Shaping a nanobody to a helical face of IscX

A protein surface that mixes exposed hydrocarbon with charged groups makes conflicting demands on a binder. The greasy parts need covering, yet any charge buried along with them gives up its water and needs a polar partner in return. The Fe-S cluster assembly protein IscX from Anaerolineae offers such a surface: a mostly helical site where leucines and valines lie among acidic residues and an arginine. The binder is a nanobody of 116 residues. All the structures and binding outcomes here come from computation, and none has been measured.

The target sequence is MSHQPDCEPLTWEGTHALALALHEAHPQVNLDEVSLEQLRQWVLALPCFVDDPALAHEGLLMAVLREWLEIVLEEAVSR

The starting nanobody is QVQLQESGGGLVQAGGSLRLSCVASGRLTDDDRMVWFRQAPGKERKFVAAIVGSVPVYAESVKGRFTISRDNAKNTVHLQMNSLKPEDTAVYYCHSYVRGSPDDYWGKGTQVTVSS

The two are predicted to dock like this:
Amino acid sequence: MSHQPDCEPLTWEGTHALALALHEAHPQVNLDEVSLEQLRQWVLALPCFVDDPALAHEGLLMAVLREWLEIVLEEAVSR
Amino acid sequence: QVQLQESGGGLVQAGGSLRLSCVASGRLTDDDRMVWFRQAPGKERKFVAAIVGSVPVYAESVKGRFTISRDNAKNTVHLQMNSLKPEDTAVYYCHSYVRGSPDDYWGKGTQVTVSS
């Protein structure tokens, strides 16, 4: 079942936008419990995600994870 | 270009300690994110600890046992690992990136083996 999103389309090239969406969906993530396969599944489940699942290679998933880690780190260091 | 080299791995008994070091070839600044990942046999690489400026962040599984620190004058990040458990057995990778930059860097890894 597809949902008609009222948000910006998410693609693999938008690694920062993917990370923001992932963090919104999983705000209490334990990063040591996130495998790349789990990450892939969560990206594919994002309502605004509209890219080809077959393009999800390890380097791309690591880039998304790095962006997600950055969000977590920025929260930890903010004021 | 930053090159990262880890050292300090080895074989240790459960309950023991190891101190890992990661030396960067370039100058480290507070903008650099220095991160440790580990990869256990048959598993994917997973976050362990990071330091931004002087602020550490830890994976839940290592809180209270591991301490990350940095020495910018020596371009080095350390991971002090205490109360080691067999499940800490992994290759430990140093990872570095700068906020807002597309470039990121990985070391070659150092093996940590914790025997029961």
């Amino acid at each position: 079942m597809s949902h008609q999103p009222d948000c910006e389309p998410l693609t693999w090239e938008g690694t920062h936008a993917l990370a923001l969406a992932l963090h919104e969906a999983h705000p209490q993530v334990n990063l040591d419990e996130v495998s790349l396969e789990q990450l892939r599944q969560w990206v594919l489940a994002l309502p605004c995600f509209v890219d080809d699942p077959a393009l999800a290679h390890e380097g791309l998933l690591m880039a998304v994870l790095r962006e997600w880690l950055e969000i977590v780190l920025e929260e930890a260091v903010s004021r | 270009q930053v090159q990262l080299q880890e050292s300090g791995g080895g074989l240790v008994q459960a309950g023991g300690s190891l101190r890992l070091s990661c030396v960067a070839s370039g100058r480290l600044t507070d903008d650099d994110r220095m991160v440790w990942f580990r990869q256990a046999p048959g598993k994917e690489r997973k976050f362990v600890a990071a330091i931004v400026g002087s602020v550490p962040v830890y994976a839940e599984s290592v809180k209270g046992r591991f301490t990350i620190s940095r020495d910018n004058a020596k371009n080095t990040v350390h991971l002090q690992m205490n109360s080691l458990k067999p499940e800490d057995t992994a290759v430990y990778y140093c990872h570095s990136y700068v906020r807002g930059s597309p470039d990121d860097y990985w070391g070659k890894g150092t093996q940590v083996t914790v025997s029961s």

Residues are numbered sequentially along each chain, without an antibody numbering scheme. At the outset, the nanobody's CDRs meet the target helix that carries Arg66, Leu69, Glu70, Leu73, Glu74 and Val77, while its framework reaches the target stretch from Leu31 to Glu37. Each trial alters the nanobody and is compared with the working design, meaning the best one so far.

The first trial is Asp104Asn in CDR3, where the aspartate only grazes target Arg66. The replacement leaves predicted binding essentially unchanged. Asparagine rests against Arg66 and some hydrophobic contacts shift, while binder Arg33 loses its salt bridge to target Glu74. Gains and losses may simply balance, and the starting design stays.

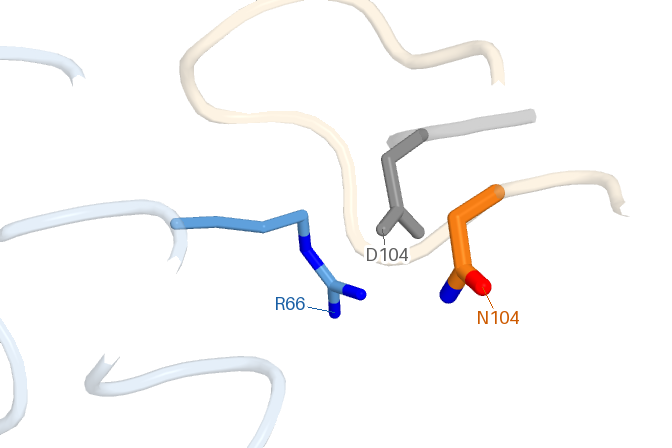
Asp104Asn beside target Arg66, with the old side chain gray, the new one orange and the target's residues blue. Dashes in these pictures mark polar contacts in a single prediction; a bond that most other predictions lack is treated as absent in the text.

Val98Asp changes another CDR3 residue that only brushes target Arg66. With it installed, the model gives an equivalent binder. The aspartate finds no lasting partner, which suggests that this side chain has little part in the interface. It is not kept.

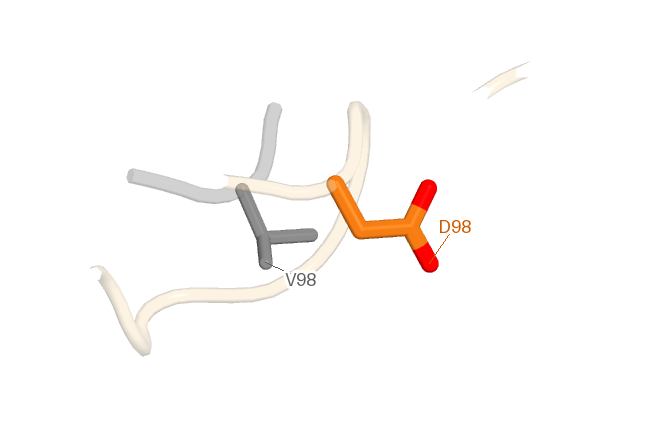
Val98Asp, with no target residue near enough to be drawn.

Pro102Gly removes a CDR3 proline whose backbone hydrogen-bonds to target Arg66. The complex is expected to be about as stable as before. Glycine holds no steady contact, so neither that bond nor the ring's rigidity seems essential. Proline stays.

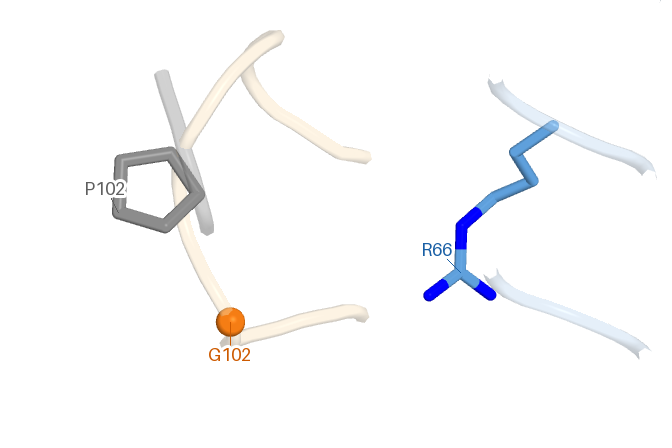
Pro102Gly near target Arg66.

Tyr97Asp replaces a CDR3 tyrosine that lies against target Arg66 and hydrogen-bonds to Glu70. Predicted binding weakens sharply, and the nanobody can no longer be placed with confidence. There are thus no new contacts to read, but losing a broad ring and putting a negative charge near Glu70 are both plausible costs. The replacement is dropped.

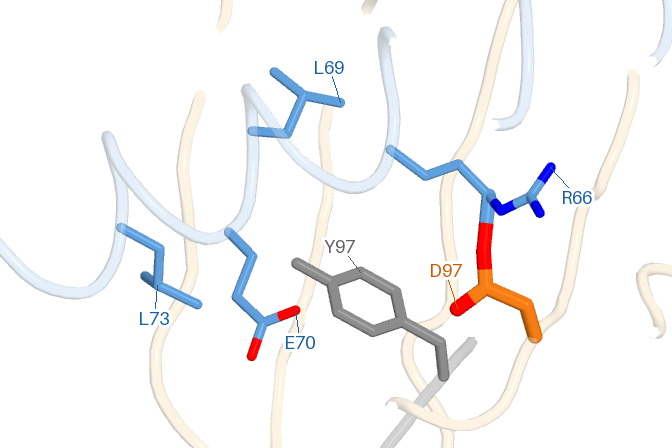
Tyr97Asp with target Arg66, Leu69, Glu70 and Leu73.

Pro102Glu returns to the proline and its backbone bond to target Arg66. The modelled binder is about as good as the working design. Glutamate forms no stable pair with the arginine, and binder Arg33 again lets go of target Glu74. A nearby opposite charge is evidently no guarantee of a salt bridge, and proline remains.

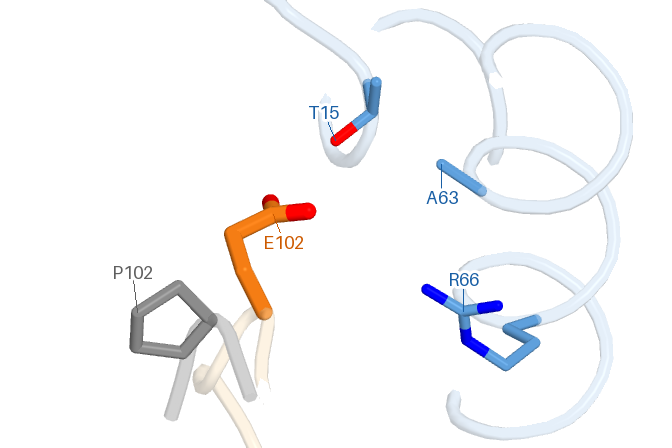
Pro102Glu with target Thr15, Ala63 and Arg66.

Next door, Ser101Asp changes a serine that also bonds to target Arg66 through its backbone. This is expected to strengthen the complex. Yet the aspartate has no persistent contact with the target, so the contacts do not explain the gain. Asp101 enters the working design.

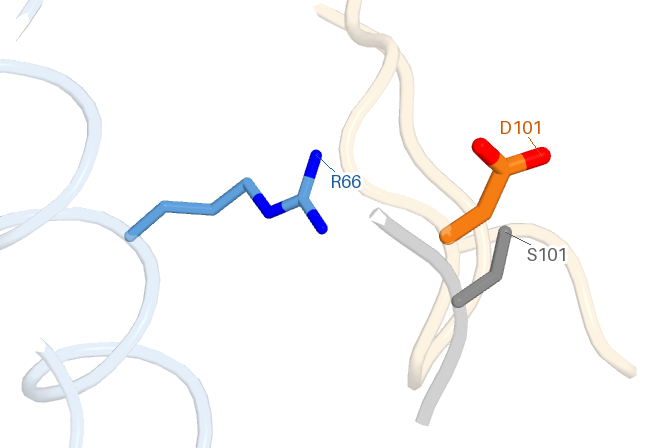
Ser101Asp near target Arg66.

Val52Ile enlarges a CDR2 side chain that sits on target Leu73 and Val77. Computed binding stays about level. Isoleucine keeps Leu73 but loses Val77, and elsewhere packing is gained at target Met62 and Leu31 and shed at Leu69 and Leu73. The extra carbon seems to redistribute contact without improving it, so valine stays.

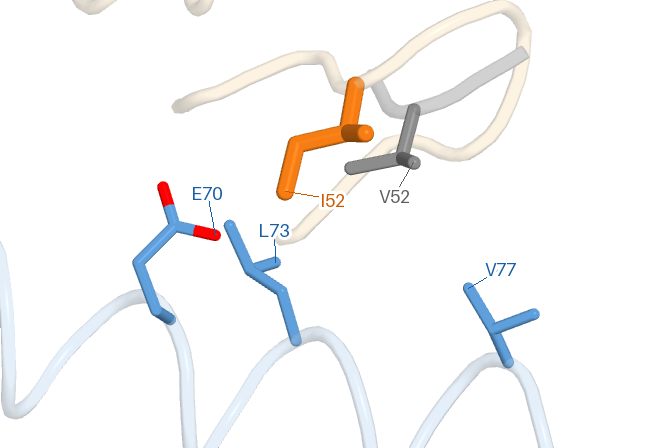
Val52Ile with target Glu70, Leu73 and Val77.

The next trial combines Arg33Lys, Arg99Phe and Pro102Met. Arg33, in CDR1, forms salt bridges with target Glu70 and Glu74 and touches Leu73. Arg99, in CDR3, lies against both glutamates and pairs with Glu74, while Pro102 has its backbone bond to Arg66. Together the replacements give a far inferior binder in the prediction, with no reliable bound arrangement, and they are discarded. Since position 102 has tolerated other residues, I suspect the loss of the arginines facing the acidic patch, but no single change can be blamed.

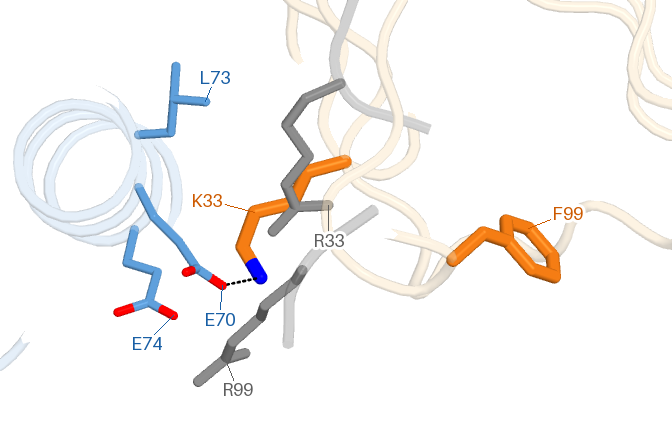
Arg33Lys and Arg99Phe with target Glu70, Leu73 and Glu74.

Val52Asn, Val98Asp and Asp101Phe also come as a group. Val52 covers target Leu73 and Val77, whereas the other two have no steady partners. The complex is expected to be much the same in strength. Asn52 touches only Leu73, positions 98 and 101 stay unengaged, and framework Phe47 gains packing and a backbone hydrogen bond with target Val34 as other contacts lapse. Opposing effects could be hidden in such a group, and the working design is unchanged.

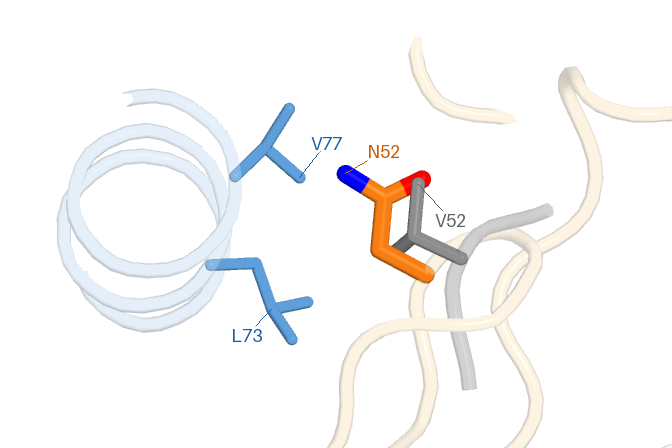
Val52Asn with target Leu73 and Val77.

Val57Asn puts an amide in place of a CDR2 valine that rests on target Leu73. It greatly weakens predicted binding. Asparagine still touches Leu73, so the likely trouble is the chemistry of that contact: an amide pressed against hydrocarbon loses water without gaining a hydrogen bond to the target. Valine is retained.

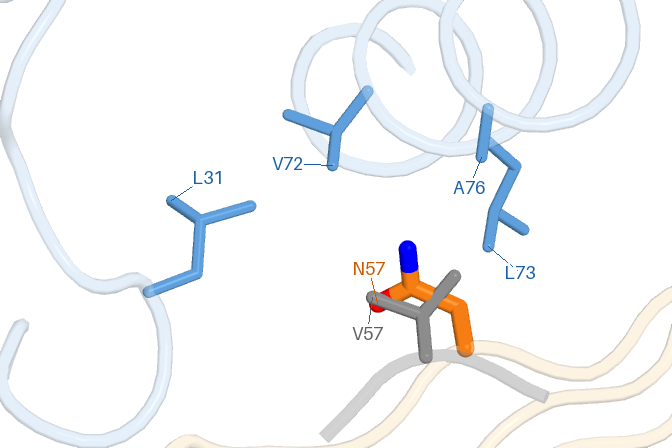
Val57Asn among target Leu31, Val72, Leu73 and Ala76.

Arg99Asn alters the arginine that lies across target Glu70 and Glu74 and forms a salt bridge with the latter. With this replacement the binder is predicted to be inferior. Asparagine touches and hydrogen-bonds to Glu70 but no longer reaches Glu74. A short, neutral amide is probably a poor substitute for a long cation on this acidic patch, and Arg99 stays.

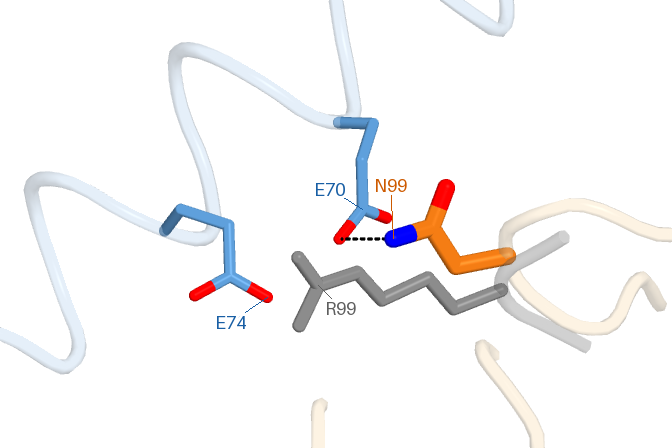
Arg99Asn facing target Glu70 and Glu74.

Tyr97Val revisits the tyrosine that lies on target Arg66 and bonds to Glu70. The complex is expected to be much weaker, and no dependable placement emerges. Valine brings no charge, so repulsion cannot be the whole story behind the earlier aspartate result. Both replacements remove a large ring and a hydrogen-bond donor, and this one is dropped too.

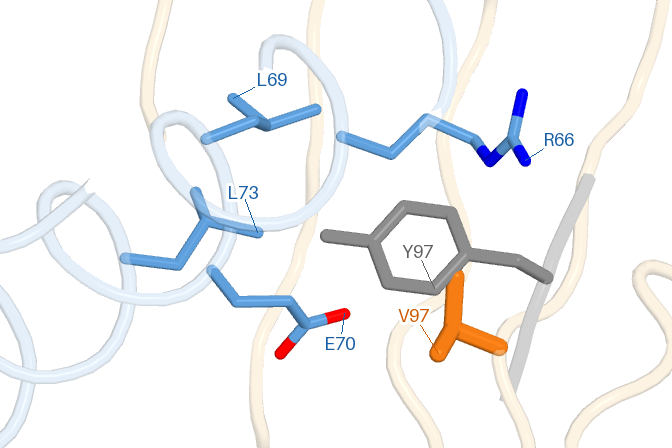
Tyr97Val with target Arg66, Leu69, Glu70 and Leu73.

Tyr97Trp changes the same tyrosine, with its contacts to target Arg66 and Glu70. It strengthens predicted binding. Tryptophan preserves both interactions and spreads onto target Leu69 and Leu73, although binder Val35 loses touch with Leu69. Indole offers a wider surface while keeping a donor in its ring NH, which plausibly suits a spot where leucines border a glutamate. Trp97 joins Asp101 in the working design.

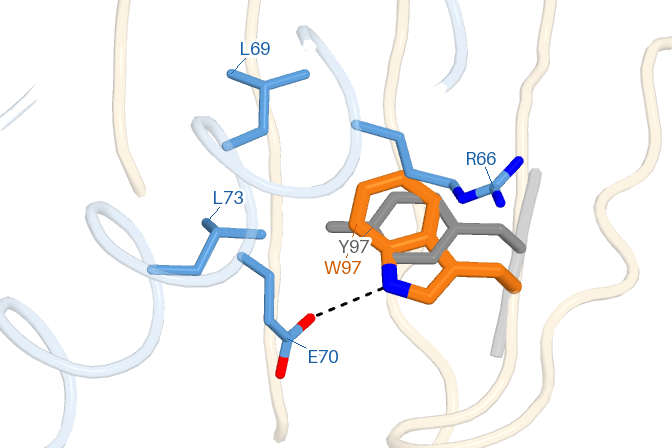
Tyr97Trp with target Arg66, Leu69, Glu70 and Leu73.

Val52Asn now comes alone, again replacing the valine on target Leu73 and Val77. The model makes this a superior binder. Asparagine keeps both contacts and hydrogen-bonds to the backbone of Leu73, while framework Glu44 shifts toward target Glu37. Unlike the amide at position 57, this one finds a polar partner, which may explain the difference. The earlier group containing Asn52 lacked that bond and had different neighbors, including Tyr97, so the benefit may depend on context. Asn52 is carried forward.

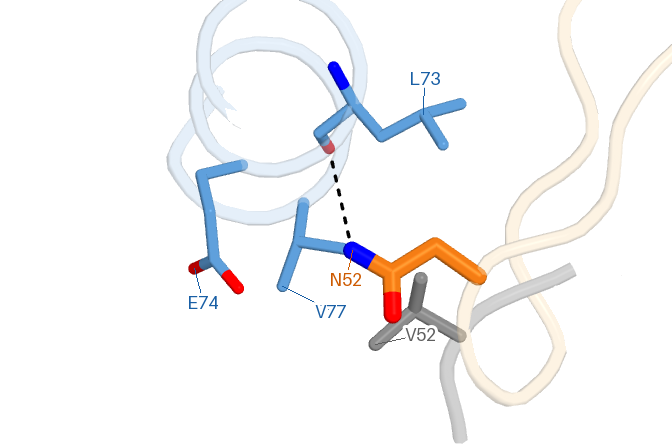
Val52Asn with target Leu73, Glu74 and Val77.

Ala59Ile enlarges a CDR2 alanine that sits against target Leu31 and Asp32. It is expected to weaken the complex. Isoleucine touches the same residues, but the hydrogen bonds from binder Asn52 to target Leu73 and from Pro102 to Arg66 disappear, despite some new contacts elsewhere. The added bulk probably nudges the nanobody out of its seat. Alanine stays.

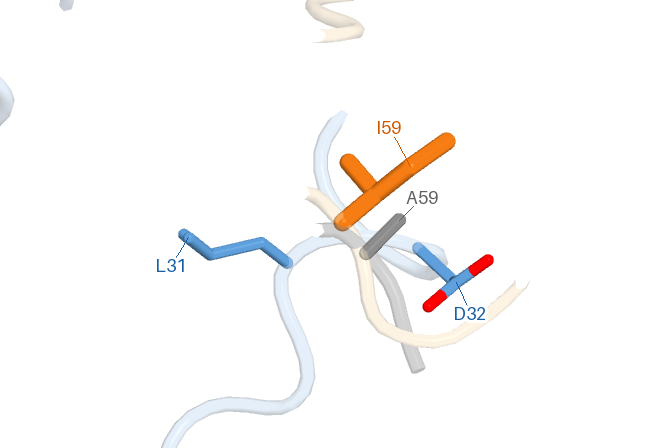
Ala59Ile against target Leu31 and Asp32.

Val55Ala, Pro56Ala and Asp101Arg are tried together. Val55, in CDR2, touches target Ala76 and Val77, while Pro56 and Asp101 have no lasting contacts. The combination strengthens predicted binding and becomes the working design. Ala55 keeps both contacts, and Ala56 and Arg101 remain unengaged. Binder Ser54 now reaches target Val77, Val57 reaches Leu31, and Lys46 bonds to the backbone of Asp32, while Asn52 gives up its hydrogen bond and its contact with Val77. CDR2 may be settling differently, but no one replacement can take the credit.

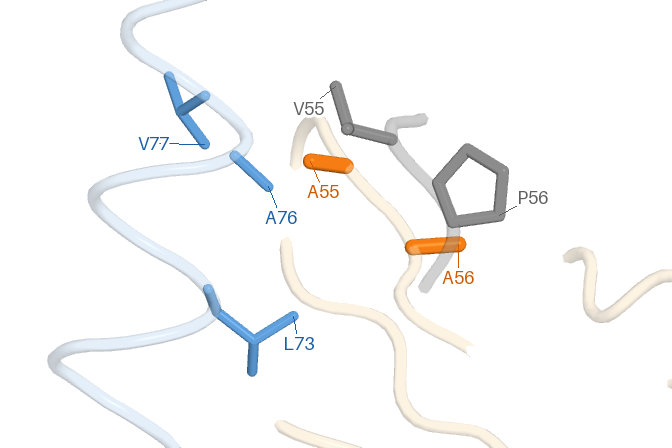
Val55Ala and Pro56Ala with target Leu73, Ala76 and Val77.

This is the best design of the run. It differs from the start by Val52Asn, Val55Ala, Pro56Ala, Tyr97Trp and Ser101Arg, and it is predicted to bind far better, with a confidently modelled interface.

Its sequence is QVQLQESGGGLVQAGGSLRLSCVASGRLTDDDRMVWFRQAPGKERKFVAAINGSAAVYAESVKGRFTISRDNAKNTVHLQMNSLKPEDTAVYYCHSWVRGRPDDYWGKGTQVTVSS

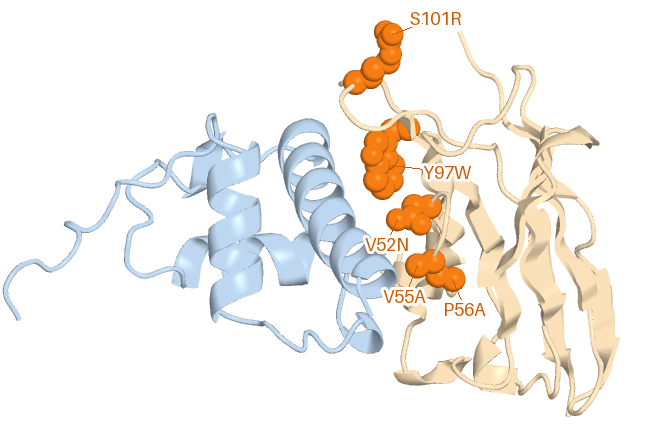
The final complex, with the target pale blue, the nanobody pale orange and the side chains that differ from the start shown as orange spheres.

For this target, the predictions favor a large aromatic with a hydrogen-bond donor at binder position 97, preferably tryptophan, spanning target Arg66, Leu69 and Glu70. They favor a nonpolar side chain at 57, against target Leu73, and a small one at 59, beside Asp32. Arginine is preferred to asparagine at 99, although its salt bridge is absent from the final model, and Arg33, which still pairs with target Glu70, is prudent to keep. Asparagine can help at 52, though its backbone bond does not persist. Around this core, framework Glu44, Lys46, Phe47 and Ser61 hold the target stretch from Leu31 to Glu37, and Trp106 covers Met62.

Positions 98, 102 and 104 tolerate the replacements tried, and 101 shows no clear charge preference. What the predictions disfavor is a small side chain at 97, an unpartnered amide at 57, extra bulk at 59, and removing the arginines that face the target's glutamates.